# Single edits to a minibinder against an NADPH-dependent FMN reductase-like protein

The target was an NADPH-dependent FMN reductase-like domain-containing protein from Hyphomicrobiales, and the sequence used may represent a single domain of it.

Target sequence: MPAPRIFVFAGSWREGSLNTKLATLAARRLRAAGAEVKQISLGDYPLPLVDATGFGNAPQAAHELRALIDAHDGLYIASPEYNAGYAPALKNALDWASTAKPGPPASGLAGKVVALGGASTGSLGAYRGLTQLRTSLELGFGALMVPEMVAVSFADKVFDADGNLTDARSSGFLDAQVARLLNLSGKGL

The site combined helices, loops and a short stretch of strand. On the target, one helix presented Y127, R128, T131, R134, E138 and L139, just after a loop bearing S123 and L124. A largely nonpolar segment ran from L144 through P147 and M149 to A151, and another helix supplied R169, F173 and R180. The binder was a 64-residue minibinder that met this surface with its first two helices and the loop between them.

Starting binder sequence: SQFAKDLRMLLSATKLSGLYSDEELKATYQNFKDHFIMYMEDDGEDDQEVLKEFEEIYQEIKNQ

This is the structural model for those sequences.
């Protein structure tokens, strides 16, 4: 059976980004489990704020992101939480990628398996933002969502120098999530 | 509680999508509950009434 292809990115890309650290760890564990992984920074894909005037004339970065989505069986997305929501830049990138190809509504992630992680310095580890993002991706984009989300609390304190999680509970959640993502992405072919 | 509202939103959206088996709905619920339990342990709280509320919400939505 061919190796599952997983597209990985974070909703934040500033230096020291905790969600980039989580995405990078997830990519490493996915590779170790036999997946073919492509990780990007959304900072390399500059996009204006989406609105209806751009429909039918998506920027090149939107086409590039759409091509990456189309080339992969599953996605791993790590999002920060802002005001119990998810990163606006992440939503903007997904909306642009969805509009880069003509098609029916809710087709932007059709046939894709998506796993969500989030890292926050707070005690809830971005779980509320992930809940909202999950709803958008499954209901609005047609994605099949991995039930296991990973919310890393106190994330400024639980990554070691090698980028591993020092919190065994969160590390275990990530392992279970990686296994489910690979299982579902292999069957979704 | 606010956690119960978050759980209800999550499980209702999961059920509404029509994409998930009963087993996947249960996995969604268990994942939420496991993170809440970790939060309680980290803050030194024991919120058994909230956990009971979670179970009631899960059973309600499962049976829709």
């Amino acid at each position: 059976m061919p190796a599952p292809r997983i597209f990985v990115f974070a909703g934040s890309w500033r230096e020291g980004s905790l969600n980039t650290k989580l995405a990078t760890l997830a990519a490493r564990r996915l590779r170790a489990a036999g997946a073919e992984v492509k990780q990007i920074s959304l900072g390399d894909y500059p996009l204006p704020l989406v609105d209806a005037t751009g429909f039918g004339n998506a920027p090149q970065a939107a086409h590039e992101l759409r091509a990456l989505i189309d080339a992969h069986d599953g996605l791993y997305i790590a999002s920060p939480e802002y005001n119990a929501g998810y990163a606006p830049a992440l939503k903007n990138a997904l909306d642009w990628a969805s509009t880069a190809k003509p098609g029916p509504p809710a087709s932007g992630l059709a046939g894709k398996v998506v796993a969500l992680g989030g890292a926050s310095t707070g005690s809830l580890g971005a779980y509320r933002g992930l809940t909202q993002l999950r709803t958008s991706l499954e209901l609005g984009f047609g994605a099949l969502m991995v039930p296991e989300m990973v919310a890393v609390s106190f994330a400024d304190k639980v990554f070691d120098a090698d980028g591993n999680l020092t919190d065994a509970r969160s590390s275990g959640f990530l392992d279970a999530q990686v296994a489910r993502l690979l299982n579902l992405s292999g069957k979704g072919l | 509680s606010q956690f119960a509202k978050d759980l209800r939103m999550l499980l209702s959206a999961t059920k509404l999508s029509g994409l998930y088996s009963d087993e996947e709905l249960k996995a969604t619920y268990q994942n939420f509950k496991d993170h809440f339990i970790m939060y309680m342990e980290d803050d030194g709280e024991d919120d058994q009434e909230v956990l009971k509320e979670f179970e009631e919400i899960y059973q309600e939505i499962k049976n829709q």

All structures and outcomes described here came from computational prediction, and none was measured. Each mutant carried one edit and was compared with the baseline, meaning the best design up to that point, which at first was the starting binder.

## 1. D34F

The D34F mutant came out far behind in the prediction. In the baseline, D34 on the binder's second helix lay against target F173. Phenylalanine might seem a natural partner for that ring, but the mutant could not be placed on the target with confidence. The position may have lacked room for a bulky side chain, or needed a polar one, and the aspartate was retained.

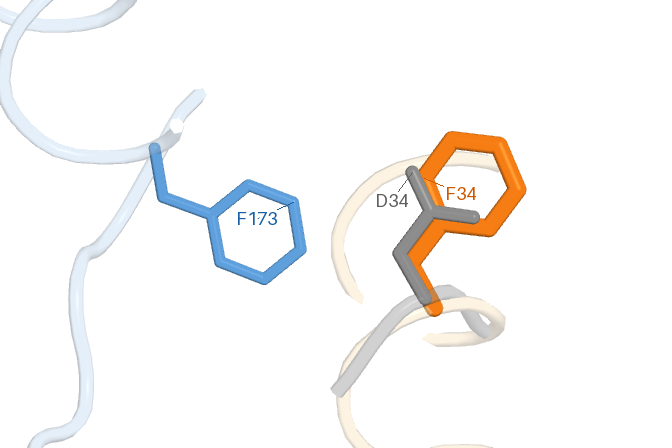
The D34F edit beside target F173, with the old side chain in gray, the new one in orange and the target's residues in blue. These views use one predicted model apiece and draw its polar contacts as dashes; the text follows the consensus of the predictions, so the two can differ.

## 2. H35M

Predicted affinity fell with H35M. Binder H35, on the second helix, had packed against target Y127, A151 and F173 while hydrogen bonding to the A151 backbone. Methionine only grazed Y127, M149 and A151. Target Y127 also changed partners, losing its hydrogen bonds to binder N31 and the F32 backbone and engaging binder F3 and D6 instead. Histidine offers a flat ring and polar nitrogens together, a combination that a flexible, nonpolar chain apparently could not replace.

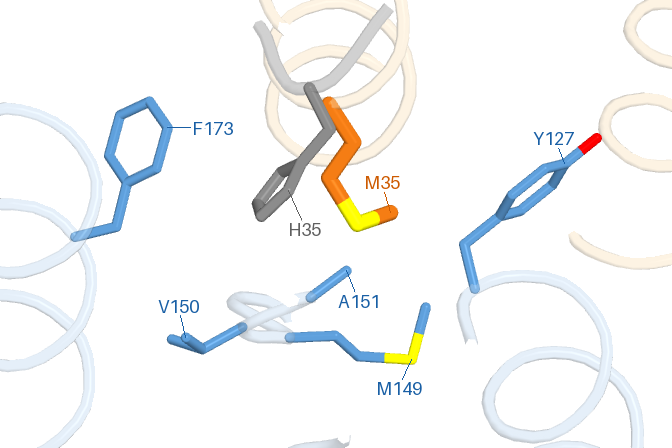
Close-up of H35M with target Y127, M149, V150, A151 and F173.

## 3. D6Q

D6Q, on the binder's first helix, put the mutant behind the baseline in the prediction. The aspartate had rested against target R128 and formed a salt bridge with it. Glutamine can hydrogen bond but has no charge to pair with arginine, which may account for the decline. The modelled complex was too uncertain to show what the new side chain did.

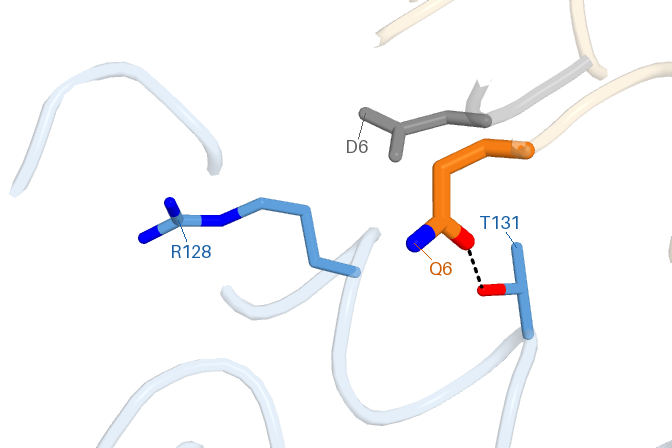
The D6Q edit shown with target R128 and T131.

## 4. N31F

With N31F, predicted affinity dropped sharply. From the second helix, binder N31 had hydrogen bonded to target Y127 and the M149 backbone, and had packed against E148 and M149. No reliable arrangement emerged for the mutant. A phenyl ring cannot supply the amide's hydrogen bonds and takes up much more space, so lost polar pairing and crowding were both plausible causes.

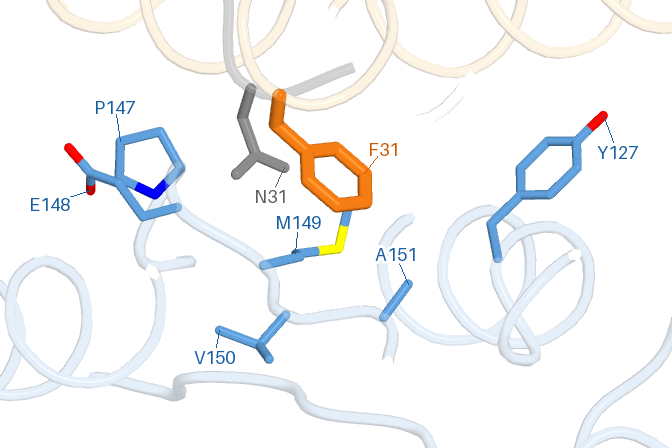
Close-up of N31F among target Y127, P147, E148, M149, V150 and A151.

## 5. Y39Q

The Y39Q mutant finished about level with the baseline in the prediction. Binder Y39, late in the second helix, had leaned on target loop residues S123 and L124. Glutamine still packed against S123 and made a hydrogen bond to the L124 backbone. The new polar contact may have offset the lost ring packing, but without a net gain the edit was not carried forward.

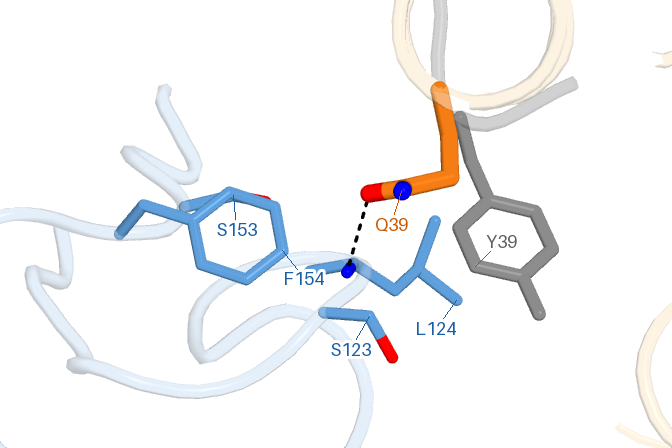
The Y39Q edit with target S123, L124, S153 and F154.

## 6. F3Y

F3Y lowered predicted affinity. Near the start of the first helix, binder F3 had made a nonpolar contact with target L124. Tyrosine adds only a hydroxyl, yet the position of the mutant on the target became uncertain. A polar group may have been poorly accommodated beside the leucine, although there was no dependable structure to confirm this.

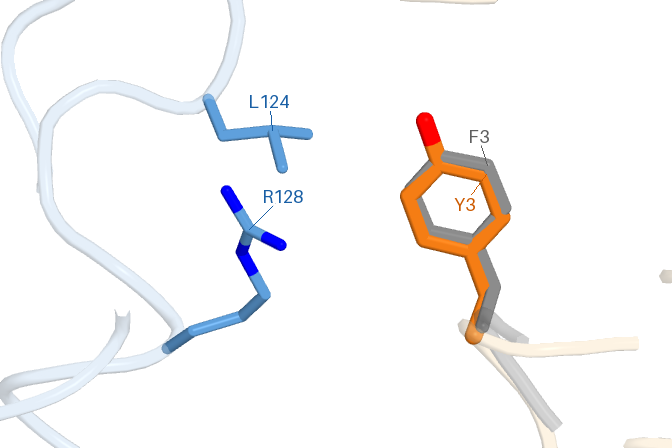
Close-up of F3Y with target L124 and R128.

## 7. M38L

The mutant carrying M38L came out behind in the prediction. Binder M38, on the second helix, had packed against target R169 and F173, and with leucine there the complex was not confidently modelled. Leucine is similarly hydrophobic but shorter and branched, which suggested that shape mattered here as well as nonpolar character.

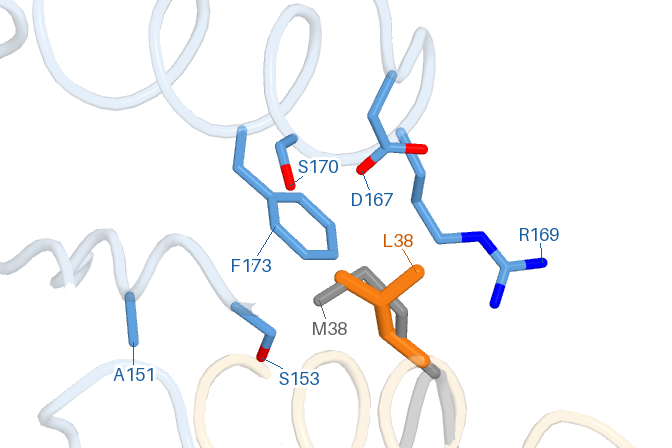
The M38L edit with target A151, S153, D167, R169, S170 and F173.

## 8. M38E

Predicted affinity also fell when the same position received the M38E edit. Glutamate could in principle have paired with target R169, but no trustworthy placement was obtained. It would have put a charge where methionine had offered a nonpolar surface to target F173, and binder E41 and D42 already formed salt bridges with R169. Together with M38L, this pointed to a preference for methionine's slender, uncharged chain.

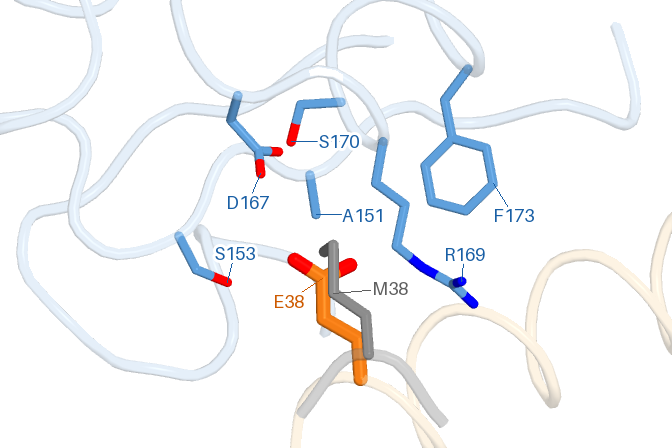
Close-up of M38E surrounded by target A151, S153, D167, R169, S170 and F173.

## 9. Q2R

Q2R left predicted affinity essentially unchanged. Binder Q2, at the start of the first helix, had only brushed target R128. The arginine brought a like charge close to R128, while elsewhere binder T28 gained packing against target R134. Any repulsion seemed to cost little, perhaps because a side chain near the terminus could move freely. The baseline stayed as it was.

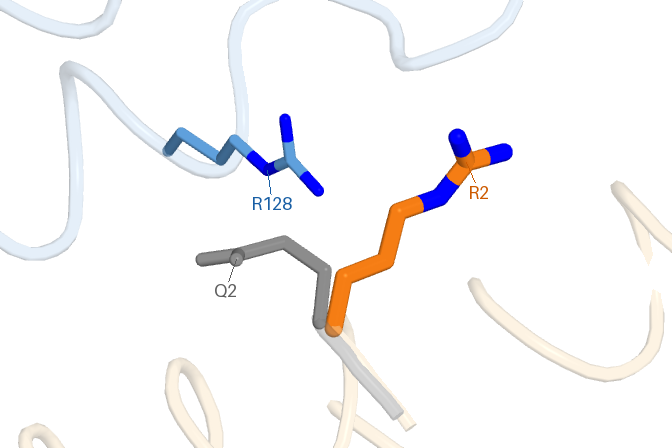
The Q2R edit beside target R128.

## 10. T14Q

Predicted affinity rose substantially with T14Q. Binder T14, on the first helix, had hydrogen bonded to target R134. Glutamine preserved that interaction, and its backbone formed a hydrogen bond to target E138. Binder A13 also came to rest against target L139, although binder Y20 lost its packing against target M145. The longer side chain may have reached R134 while letting this part of the helix settle more favorably against the target's helix. This mutant became the baseline.

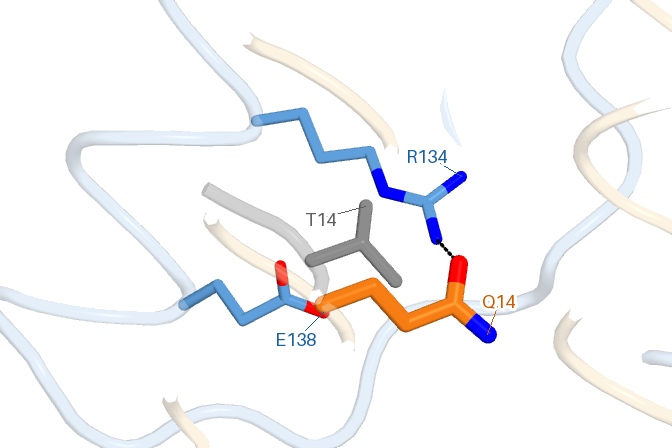
Close-up of T14Q with target R134 and E138.

## 11. E23I

Made on the T14Q baseline, E23I came out behind in the prediction. Binder E23, early in the second helix, had formed a salt bridge with target R180, whereas isoleucine found no lasting partner on the target. Binder S17 gained packing against target E138, which evidently did not compensate. Loss of the charge pair was the simplest explanation, and the glutamate was kept.

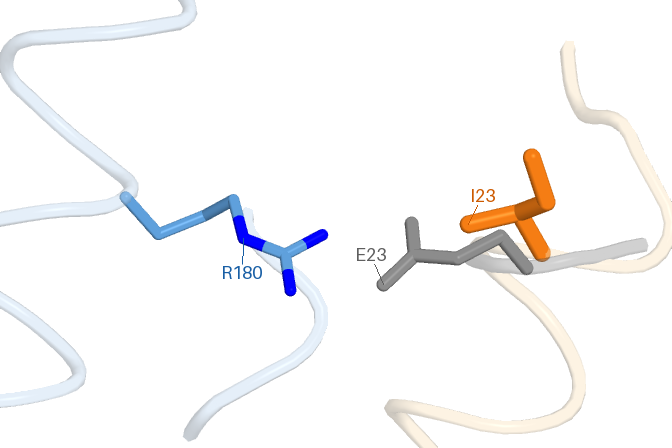
The E23I edit shown with target R180.

## 12. D43N

D43N moved the design ahead in the prediction. Binder D43, toward the end of the second helix, had no persistent contact with the target, and asparagine only skimmed target S123. So faint a contact did not explain the gain. One possibility was that removing a negative charge next to binder E41 and D42 eased local repulsion. The edit joined T14Q in the baseline.

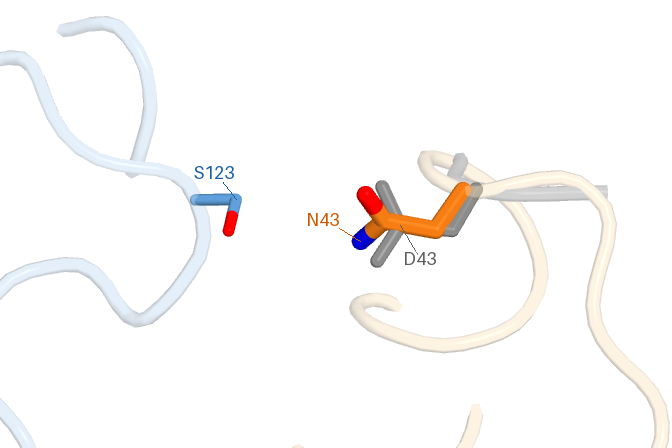
Close-up of D43N with target S123.

## 13. Q2E

The prediction scarcely distinguished the Q2E mutant from the baseline. Binder Q2 made no consistent target contact in this background, and glutamate came only into glancing contact with target R128, without forming a salt bridge. As neither a positive nor a negative charge had made a clear difference, the position appeared to be peripheral. It remained glutamine.

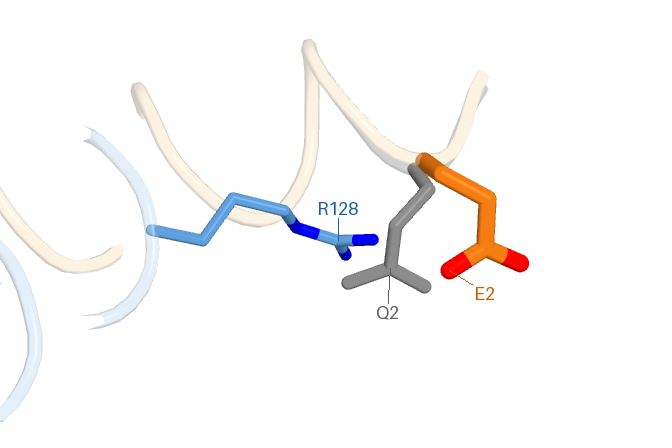
The Q2E edit next to target R128.

## 14. E24Y

Predicted affinity held roughly steady with E24Y. Binder E24, on the second helix, had packed against target P147, and tyrosine extended that packing to R180 and L184. Binder S17 also gained packing and a hydrogen bond with target E138, and binder L19 met target L144. However, binder Q14 lost its hydrogen bonds to target R134 and E138, as did binder Y20 with E138. The broader packing seemed to have been traded against existing polar contacts, and the edit was not adopted.

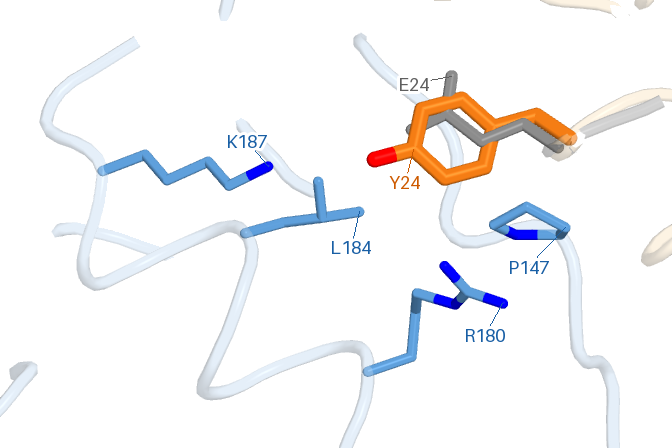
Close-up of E24Y with target P147, R180, L184 and K187.

## 15. L16K

The L16K mutant came out neither ahead nor behind in the prediction. Binder L16, late in the first helix, had packed against target L139, while lysine made no sustained contact. The hydrogen bond between the binder's F32 backbone and target Y127 also disappeared. The contacts did not show why these losses were tolerated, though the leucine pairing may have contributed little. L16 stayed in the baseline.

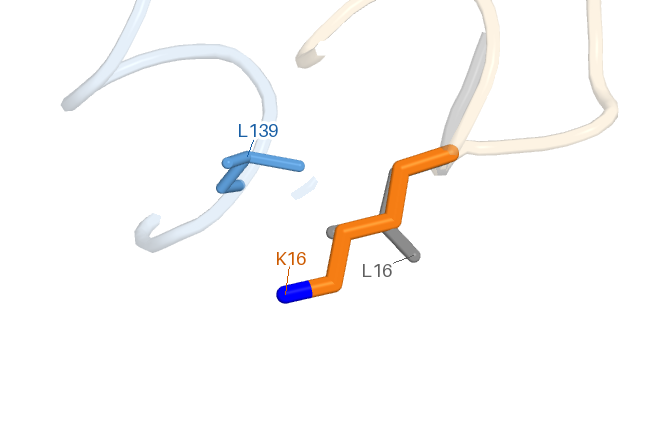
The L16K edit beside target L139.

## 16. M38W

M38W brought predicted affinity down. Tryptophan packed against target R169 and F173 just as the binder's methionine had, and binder N43 gained a hydrogen bond to target S123, so the contacts alone did not account for the decline. Since leucine and glutamate had also fallen behind, methionine's length, flexibility and nonpolar surface may have fitted this spot better than any of the replacements. The edit was not carried forward.

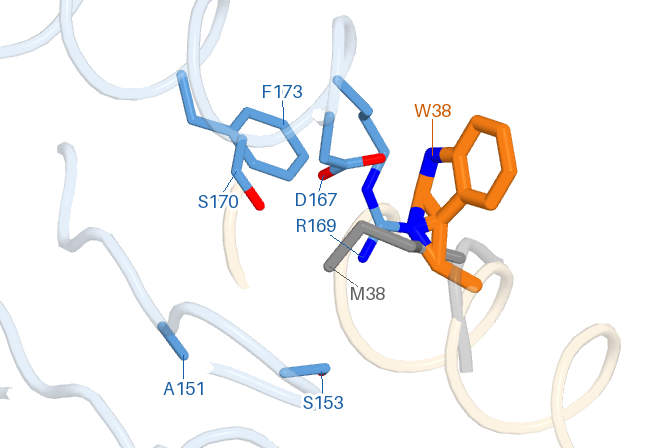
Close-up of M38W with target A151, S153, D167, R169, S170 and F173.

## The final design

The best design overall combined T14Q and D43N. It came out far ahead of the starting binder in the prediction, and its interface was modelled with confidence.

Final binder sequence: SQFAKDLRMLLSAQKLSGLYSDEELKATYQNFKDHFIMYMEDNGEDDQEVLKEFEEIYQEIKNQ

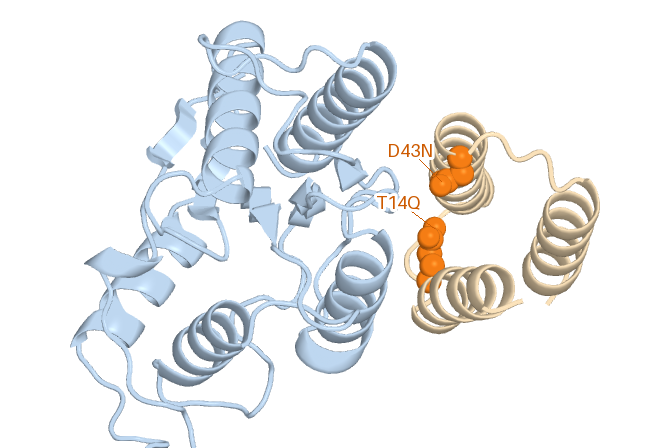
The whole final complex, with the target in pale blue, the binder in pale orange and the side chains that differ from the start as orange spheres.

## What the predictions favor

On the binder's second helix, the predictions favored polar side chains able to pack and hydrogen bond at once: N31 and H35 engaged target Y127 and the backbone of M149 and A151. Beside target F173, they preferred a small aspartate at binder position 34 and a flexible methionine at 38. On the first helix, they favored an unmodified phenyl ring at position 3 against target L124, and strongly favored glutamine over threonine at 14, facing target R134 and E138.

Acidic residues suited the target's arginines, with binder D6 pairing with R128 and binder E23 with R180, whereas neutral asparagine was preferred at binder position 43. Binder L10, Y20, T28, F32, E41 and D42 also contributed to the modelled interface but were never varied. Binder positions 2, 16, 24 and 39 accepted the replacements tried without a predicted gain.

The predictions argued against large aromatic side chains at binder positions 31, 34 and 38, against giving up the backbone hydrogen bonds from 31 and 35, and against removing the charges at 6 and 23. Added bulk or hydrophobicity did not raise predicted affinity at this site, and the favorable edits were both modest changes to polar amides.